Target, a PRC-barrel domain-containing protein: MVETKVRAADIVGKQIISEETGRKFGMVSNVDFVSESGELLNIIVEQPTKHLGELNLKTDERGKTLIPFSAVKSVGDFVIISENELI

Starting design, a 90-residue minibinder: MRLEANVRDSTGRPARVSAEIEIVRRERVGRNLYVALRLDLDVDGRRSRAAIQRLPFGGQWIVFAEGPDASAIEAFLDENFDEIEALLAQ

Here is the predicted structure of the unmutated complex.
């Protein structure tokens, strides 16, 4: 069952999976919140796989890969993202 | 948009919460609707912030709230669930 309201803190540690390919991208390390503008929440990835590296996504100041929440399709036992929503 | 409610936090303490809610993104791409909200909140006189992002492929929305008033903010969102869902469904 998929909850309607999901707390960002509750997605930490979930595995990140591609909808299109079924490949693993890594695990959610944390969620980045842009408080001044209220724009763009990012997932910070830990244990990134080579498949994630191939996407050339932005990184934070520590070098960790960021996945924009606009790419997230659903959250359940896994975080499902769409590669088509990534540039 | 402004919403207000009297709620109880996770420890049962009453709190008066008000929020100014701004839509910072609303974009339709095909069948997907992308909505992001910024919430500037007051919890018993303390300023706080939250963000809500609708997931594009379903009715789920992700809530990001931090700080000592997070549980009161969660109760406030539950109290105003229908109003917030209506914003996210547009």
């Amino acid at each position: 069952m998929v909850e309607t309201k999901v707390r960002a803190a509750d997605i930490v540690g979930k595995q990140i999976i591609s909808e299109e390919t079924g490949r693993k991208f890594g695990m959610v390390s944390n969620v980045d919140f842009v408080s001044e503008s209220g724009e763009l929440l990012n997932i910070i990835v830990e244990q990134p796989t080579k498949h994630l590296g191939e996407l050339n996504l932005k990184t934070d100041e520590r070098g960790k890969t960021l996945i924009p929440f606009s790419a997230v399709k659903s959250v359940g036992d896994f975080v499902i993202i769409s590669e088509n929503e990534l540039i | 948009m402004r919403l207000e409610a009297n709620v109880r936090d996770s420890t049962g303490r009453p709190a008066r919460v008000s929020a100014e809610i701004e839509i910072v993104r609303r974009e339709r791409v095909g069948r997907n609707l992308y909505v992001a909200l910024r919430l500037d909140l007051d919890v018993d006189g303390r300023r706080s912030r939250a963000a809500i992002q609708r997931l594009p492929f379903g009715g789920q929305w992700i809530v990001f709230a931090e700080g000592p008033d997070a549980s009161a903010i969660e109760a406030f969102l539950d109290e105003n669930f229908d109003e917030i869902e209506a914003l996210l469904a547009q």

The binder's fifth strand pairs with the target backbone at Thr4, Val6 and Ala8. Nearby, target Phe33, Phe69 and Val72 offer nonpolar surface, while Lys5 and Arg7 face the binder's first helix. All structures and outcomes here are computed, not measured. Each mutant is made from the running best and compared with it, and its mutations carry forward only if it takes that place.

## Phe64Tyr

Binder Phe64, on the pairing strand, rests against target Ala8 and Phe33. Tyrosine is predicted to be neutral, so the starting design stays. The new ring also reaches target Val31 and Leu40, apparently to little net effect.

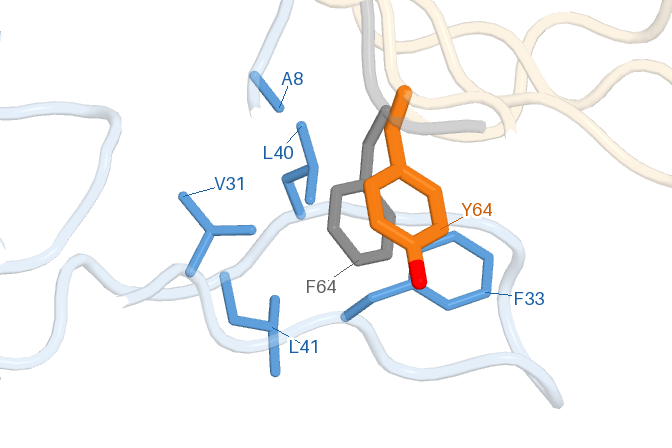
Phe64Tyr, with the old side chain gray, the new orange, and target residues including Ala8 and Phe33 blue. Dashes in these pictures mark polar contacts in a single prediction; only those that persist from model to model count as bonds in the text.

## Phe64Trp

The same phenylalanine, against target Ala8 and Phe33, becomes tryptophan. Predicted affinity is essentially unchanged. Both contacts persist, but binder Ala51 loses target Phe33, suggesting that extra bulk is accommodated without improving the fit.

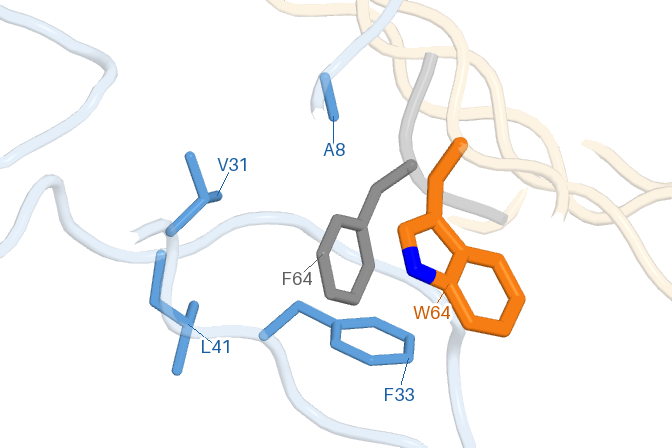
Phe64Trp beside target Ala8, Val31 and Phe33.

## Trp61Met/Asp78Gln

Binder Trp61 lies over target Thr4 and Lys5, and binder Asp78 forms a salt bridge with that lysine. The pair is predicted to be deleterious. Methionine keeps the backbone pairing but not the packing, and glutamine reduces the bridge to a hydrogen bond. Either loss could be responsible.

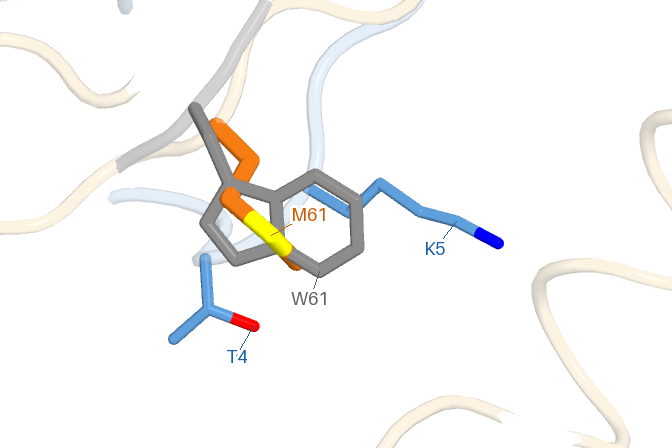
Trp61Met beside target Thr4 and Lys5.

## Gln53Asn

Binder Gln53, on the fourth strand, only grazes target Phe69. With asparagine, predicted affinity is higher, and this mutant becomes the running best. The shorter amide meets target Leu40 and hydrogen-bonds to its backbone, probably because one less methylene places it at a better distance.

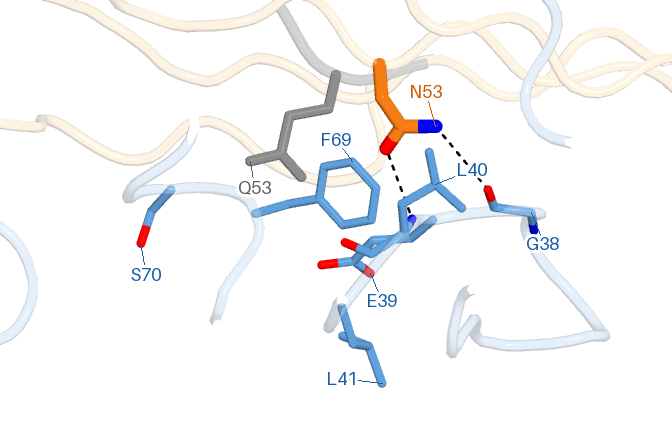
Gln53Asn beside target Leu40 and Phe69.

## Gln60Met

Binder Gln60 touches target Val2 and Val75 and hydrogen-bonds to the backbone at Glu3 and Val75. Methionine lowers predicted affinity. It contacts target Thr4, Val6 and Val75, with a backbone bond to Glu3, but lacks the amide that seems to tie two target segments together.

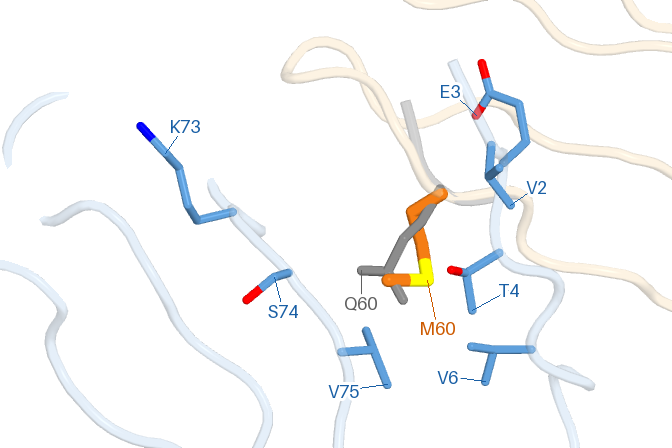
Gln60Met beside target Glu3, Val6 and Val75.

## Trp61Tyr

In the running best, Trp61 pairs with target Thr4 and Val6 and leans on Lys5. Tyrosine is predicted to be deleterious. Pairing survives, but the ring shifts to target Glu3, and binder Asn53 loses its hydrogen bond. The larger indole may better cover the lysine's aliphatic stem.

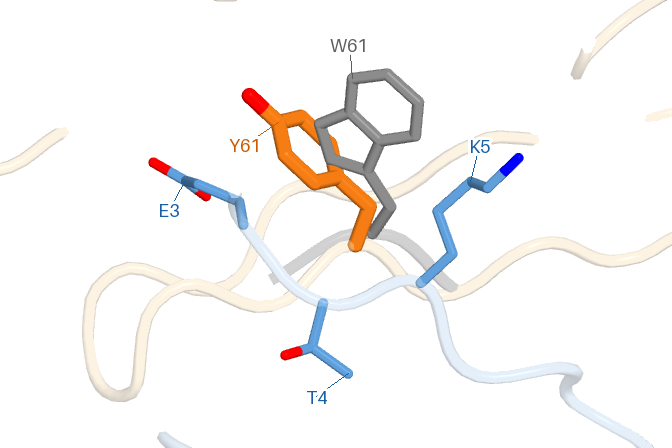
Trp61Tyr beside target Glu3, Thr4 and Lys5.

## Phe57Ser/Ile62Lys

Binder Phe57 contacts target Lys73 from a loop, while binder Ile62 sits among target Val6, Ala8, Phe69 and Val75. Predicted affinity is far lower, and no reliable binding arrangement emerges. Burying a charge in that nonpolar cluster is a plausible cause, though the lost ring may contribute.

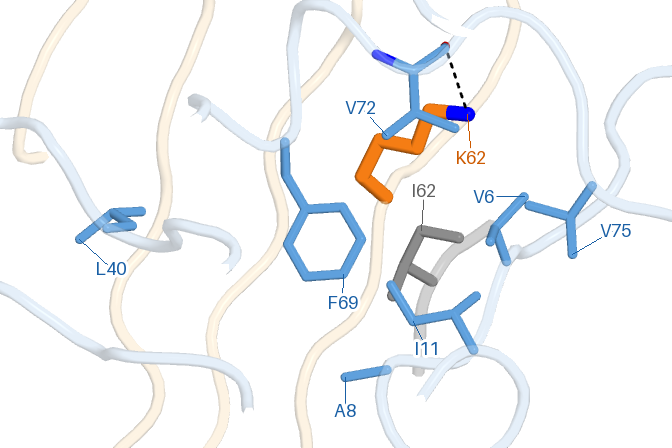
Ile62Lys beside target Val6, Phe69 and Val75.

## Pro56Thr

Binder Pro56, in the same loop, just brushes target Val72. The mutation is predicted to be deleterious. Threonine finds no stable partner, so direct contacts explain little; proline may instead hold the loop in shape.

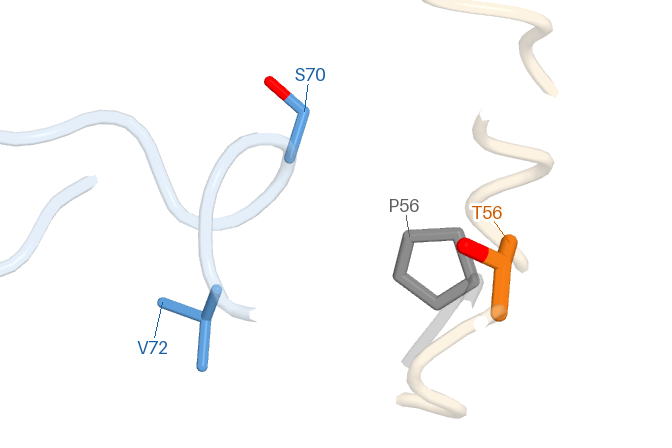
Pro56Thr beside target Ser70 and Val72.

## Arg25Glu/Leu55Ala

Binder Arg25 forms a salt bridge with target Glu39, and binder Leu55 covers target Val72 and Ser74. Together the mutations are predicted to be strongly deleterious, and the complex cannot be modelled with confidence. Charge repulsion and lost nonpolar packing are both plausible and cannot be separated.

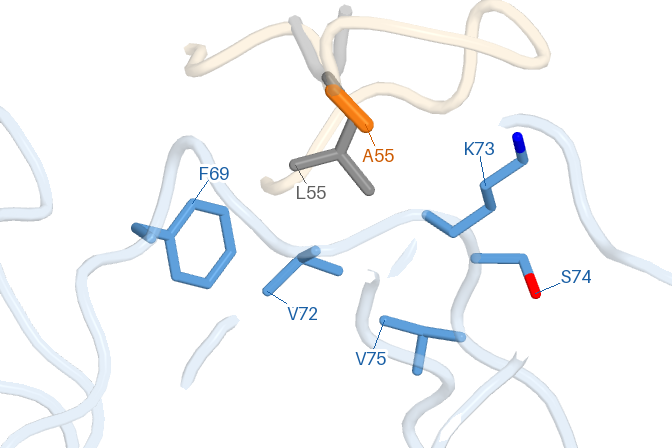
Leu55Ala beside target Val72 and Ser74.

## Ile62Thr

Binder Ile62, facing target Val6, Ala8, Phe69 and Val75, now changes alone. Predicted affinity is much lower, with no dependable placement of the binder. Threonine keeps the branching but is smaller and polar, which suggests that this cluster needs filling with hydrocarbon.

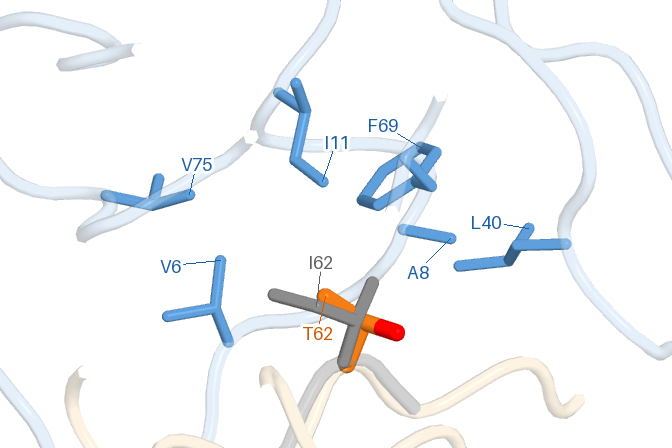
Ile62Thr beside target Val6, Ala8 and Phe69.

## Val24Arg

Binder Val24, on the second strand, touches target Glu39. Arginine is predicted to be beneficial and joins Asn53 in the running best. It still lies against Glu39, and binder Arg38 gains a hydrogen bond to the backbone of target Ser37. Charge complementarity may help, although Arg24 shows no salt bridge.

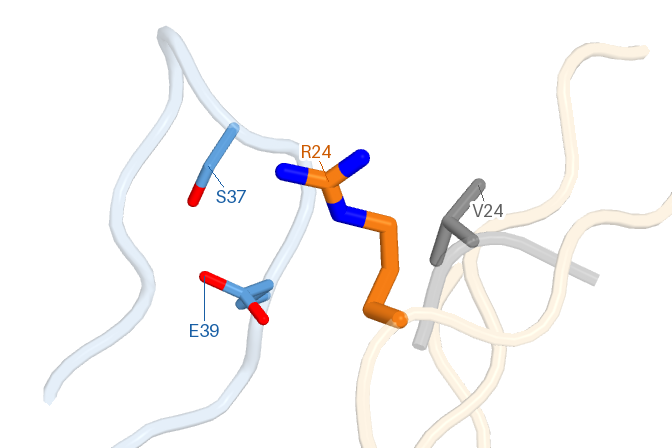
Val24Arg beside target Ser37 and Glu39.

## Phe57Val/Asp78Leu

Binder Phe57 rests on target Lys73, and binder Asp78 pairs with the charge of target Lys5. This mutant has far lower predicted affinity. Each new side chain still touches its lysine, but the salt bridge disappears, as does binder Arg38's hydrogen bond. The missing charge, the missing ring or both may matter.

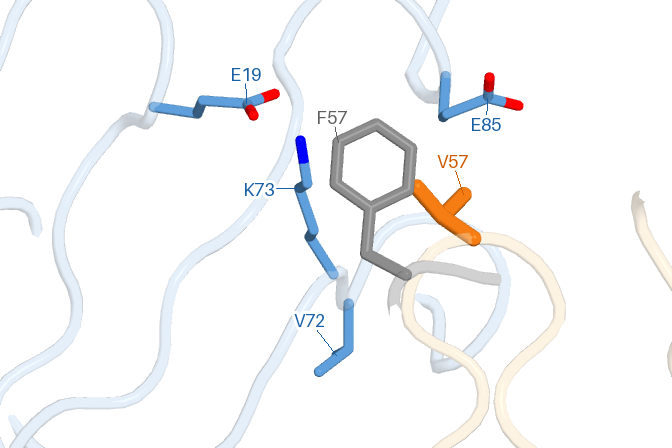
Phe57Val beside target Val72 and Lys73.

## Gly58Ser/Phe64Tyr

Binder Gly58 has no lasting target contact, while Phe64 now meets target Ala8, Val31, Phe33 and Leu40. The combination is predicted to be beneficial, and both mutations enter the running best. Ser58 bonds to the backbone of target Lys73 through its own backbone and side chain, and touches target Ser74. Tyrosine keeps the same partners and was neutral alone in the starting design, so serine probably supplies the gain.

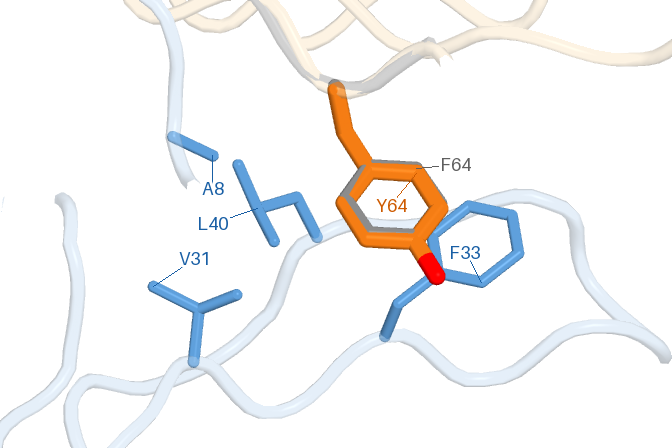
Phe64Tyr beside target Ala8, Val31, Phe33 and Leu40.

## Tyr64Pro

Binder Tyr64 covers target Ala8, Val31, Phe33 and Leu40. Proline makes predicted affinity much lower. It retains none of these contacts and, lacking a backbone NH, may also distort the pairing strand.

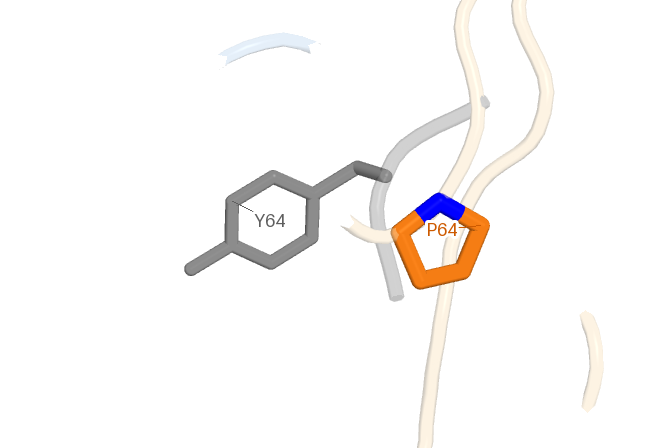
Tyr64Pro, with the old binder overlaid on the new pose and no target residue near enough to draw.

## Tyr34Phe/Val63Ala

Binder Tyr34 touches target Phe69 and Ser70; binder Val63 pairs with target Val6 and Ala8 and flanks Lys5. The mutant is predicted to be strongly deleterious. Phenylalanine keeps its neighbours and adds target Leu40, while alanine retains the pairing but loses Lys5. Either that packing or the tyrosine hydroxyl could be important.

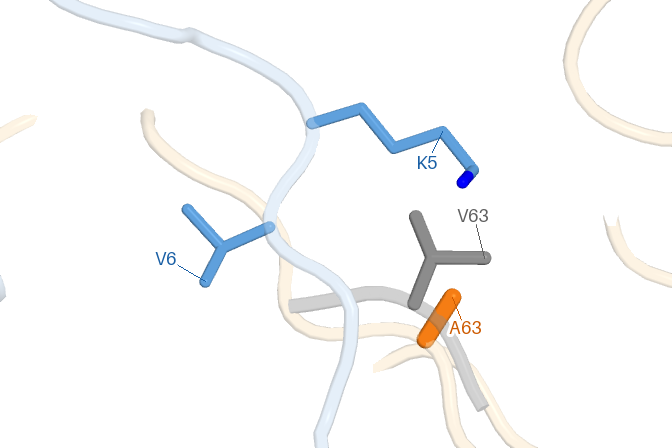
Val63Ala beside target Lys5 and Val6.

## Ile62Met

Binder Ile62, amid target Val6, Ala8, Phe69 and Val75, is exchanged for an unbranched side chain. Predicted affinity is far lower. Methionine reaches target Ile11 but gives up Val75. Taken with threonine, this suggests that the site selects for both shape and nonpolar character.

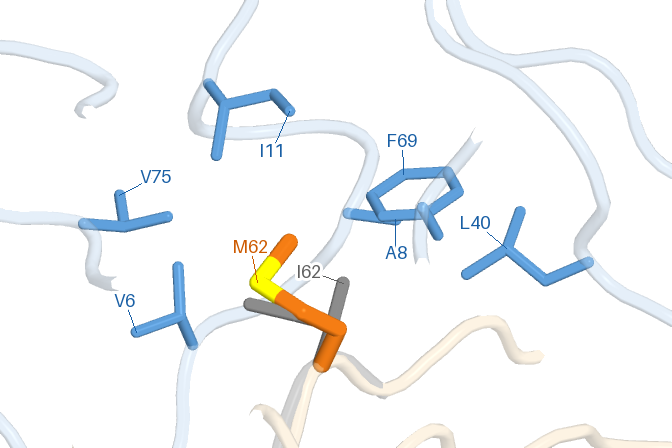
Ile62Met beside target Ile11, Phe69 and Val75.

## Arg38Glu

Binder Arg38 lies against target Ser37 and Gly38, hydrogen-bonding to the serine's backbone. Reversing its charge is predicted to be strongly deleterious. Glutamate only skims target Glu36 and Ser37; it cannot donate the hydrogen bond and is probably repelled by this acidic stretch.

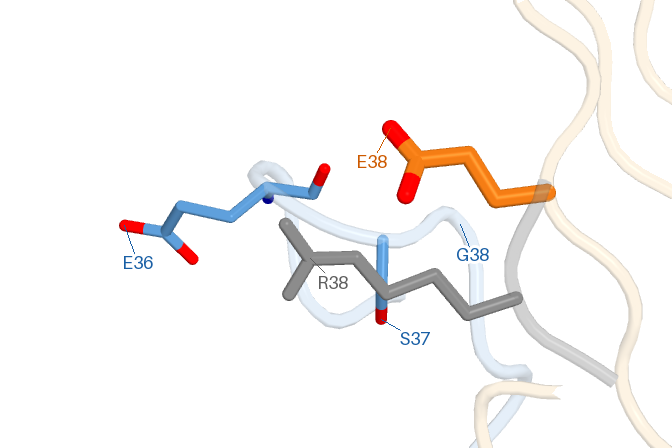
Arg38Glu beside target Glu36, Ser37 and Gly38.

## The final design and the target's preferences

The overall best carries Val24Arg/Gln53Asn/Gly58Ser/Phe64Tyr. Its predicted affinity is far higher than that of the start, and its interface is modelled with confidence.

Final sequence: MRLEANVRDSTGRPARVSAEIEIRRRERVGRNLYVALRLDLDVDGRRSRAAINRLPFSGQWIVYAEGPDASAIEAFLDENFDEIEALLAQ

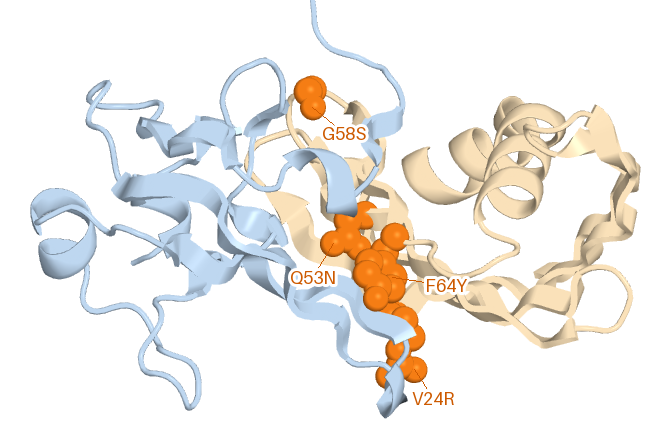
The final complex, with the target pale blue, the binder pale orange and the mutated side chains as orange spheres.

The predictions favor a binder strand paired with target Thr4, Val6 and Ala8 and bearing closely fitted side chains: an amide at 60, tryptophan at 61, isoleucine at 62 and an aromatic ring at 64, where phenylalanine, tyrosine and tryptophan all serve. Around that strand, they favor short polar residues that reach the target backbone, as binder Asn53 and Ser58 do, proline at 56, and arginines at 24 and 38 facing the target's Glu36 to Glu39 stretch.

They disfavor polar or unbranched replacements at binder position 62, proline at 64 and negative charge at 38. Binder Arg25, Tyr34, Leu55, Phe57, Val63 and Asp78 also seem worth keeping, though each changes only in double mutants and their individual contributions remain uncertain.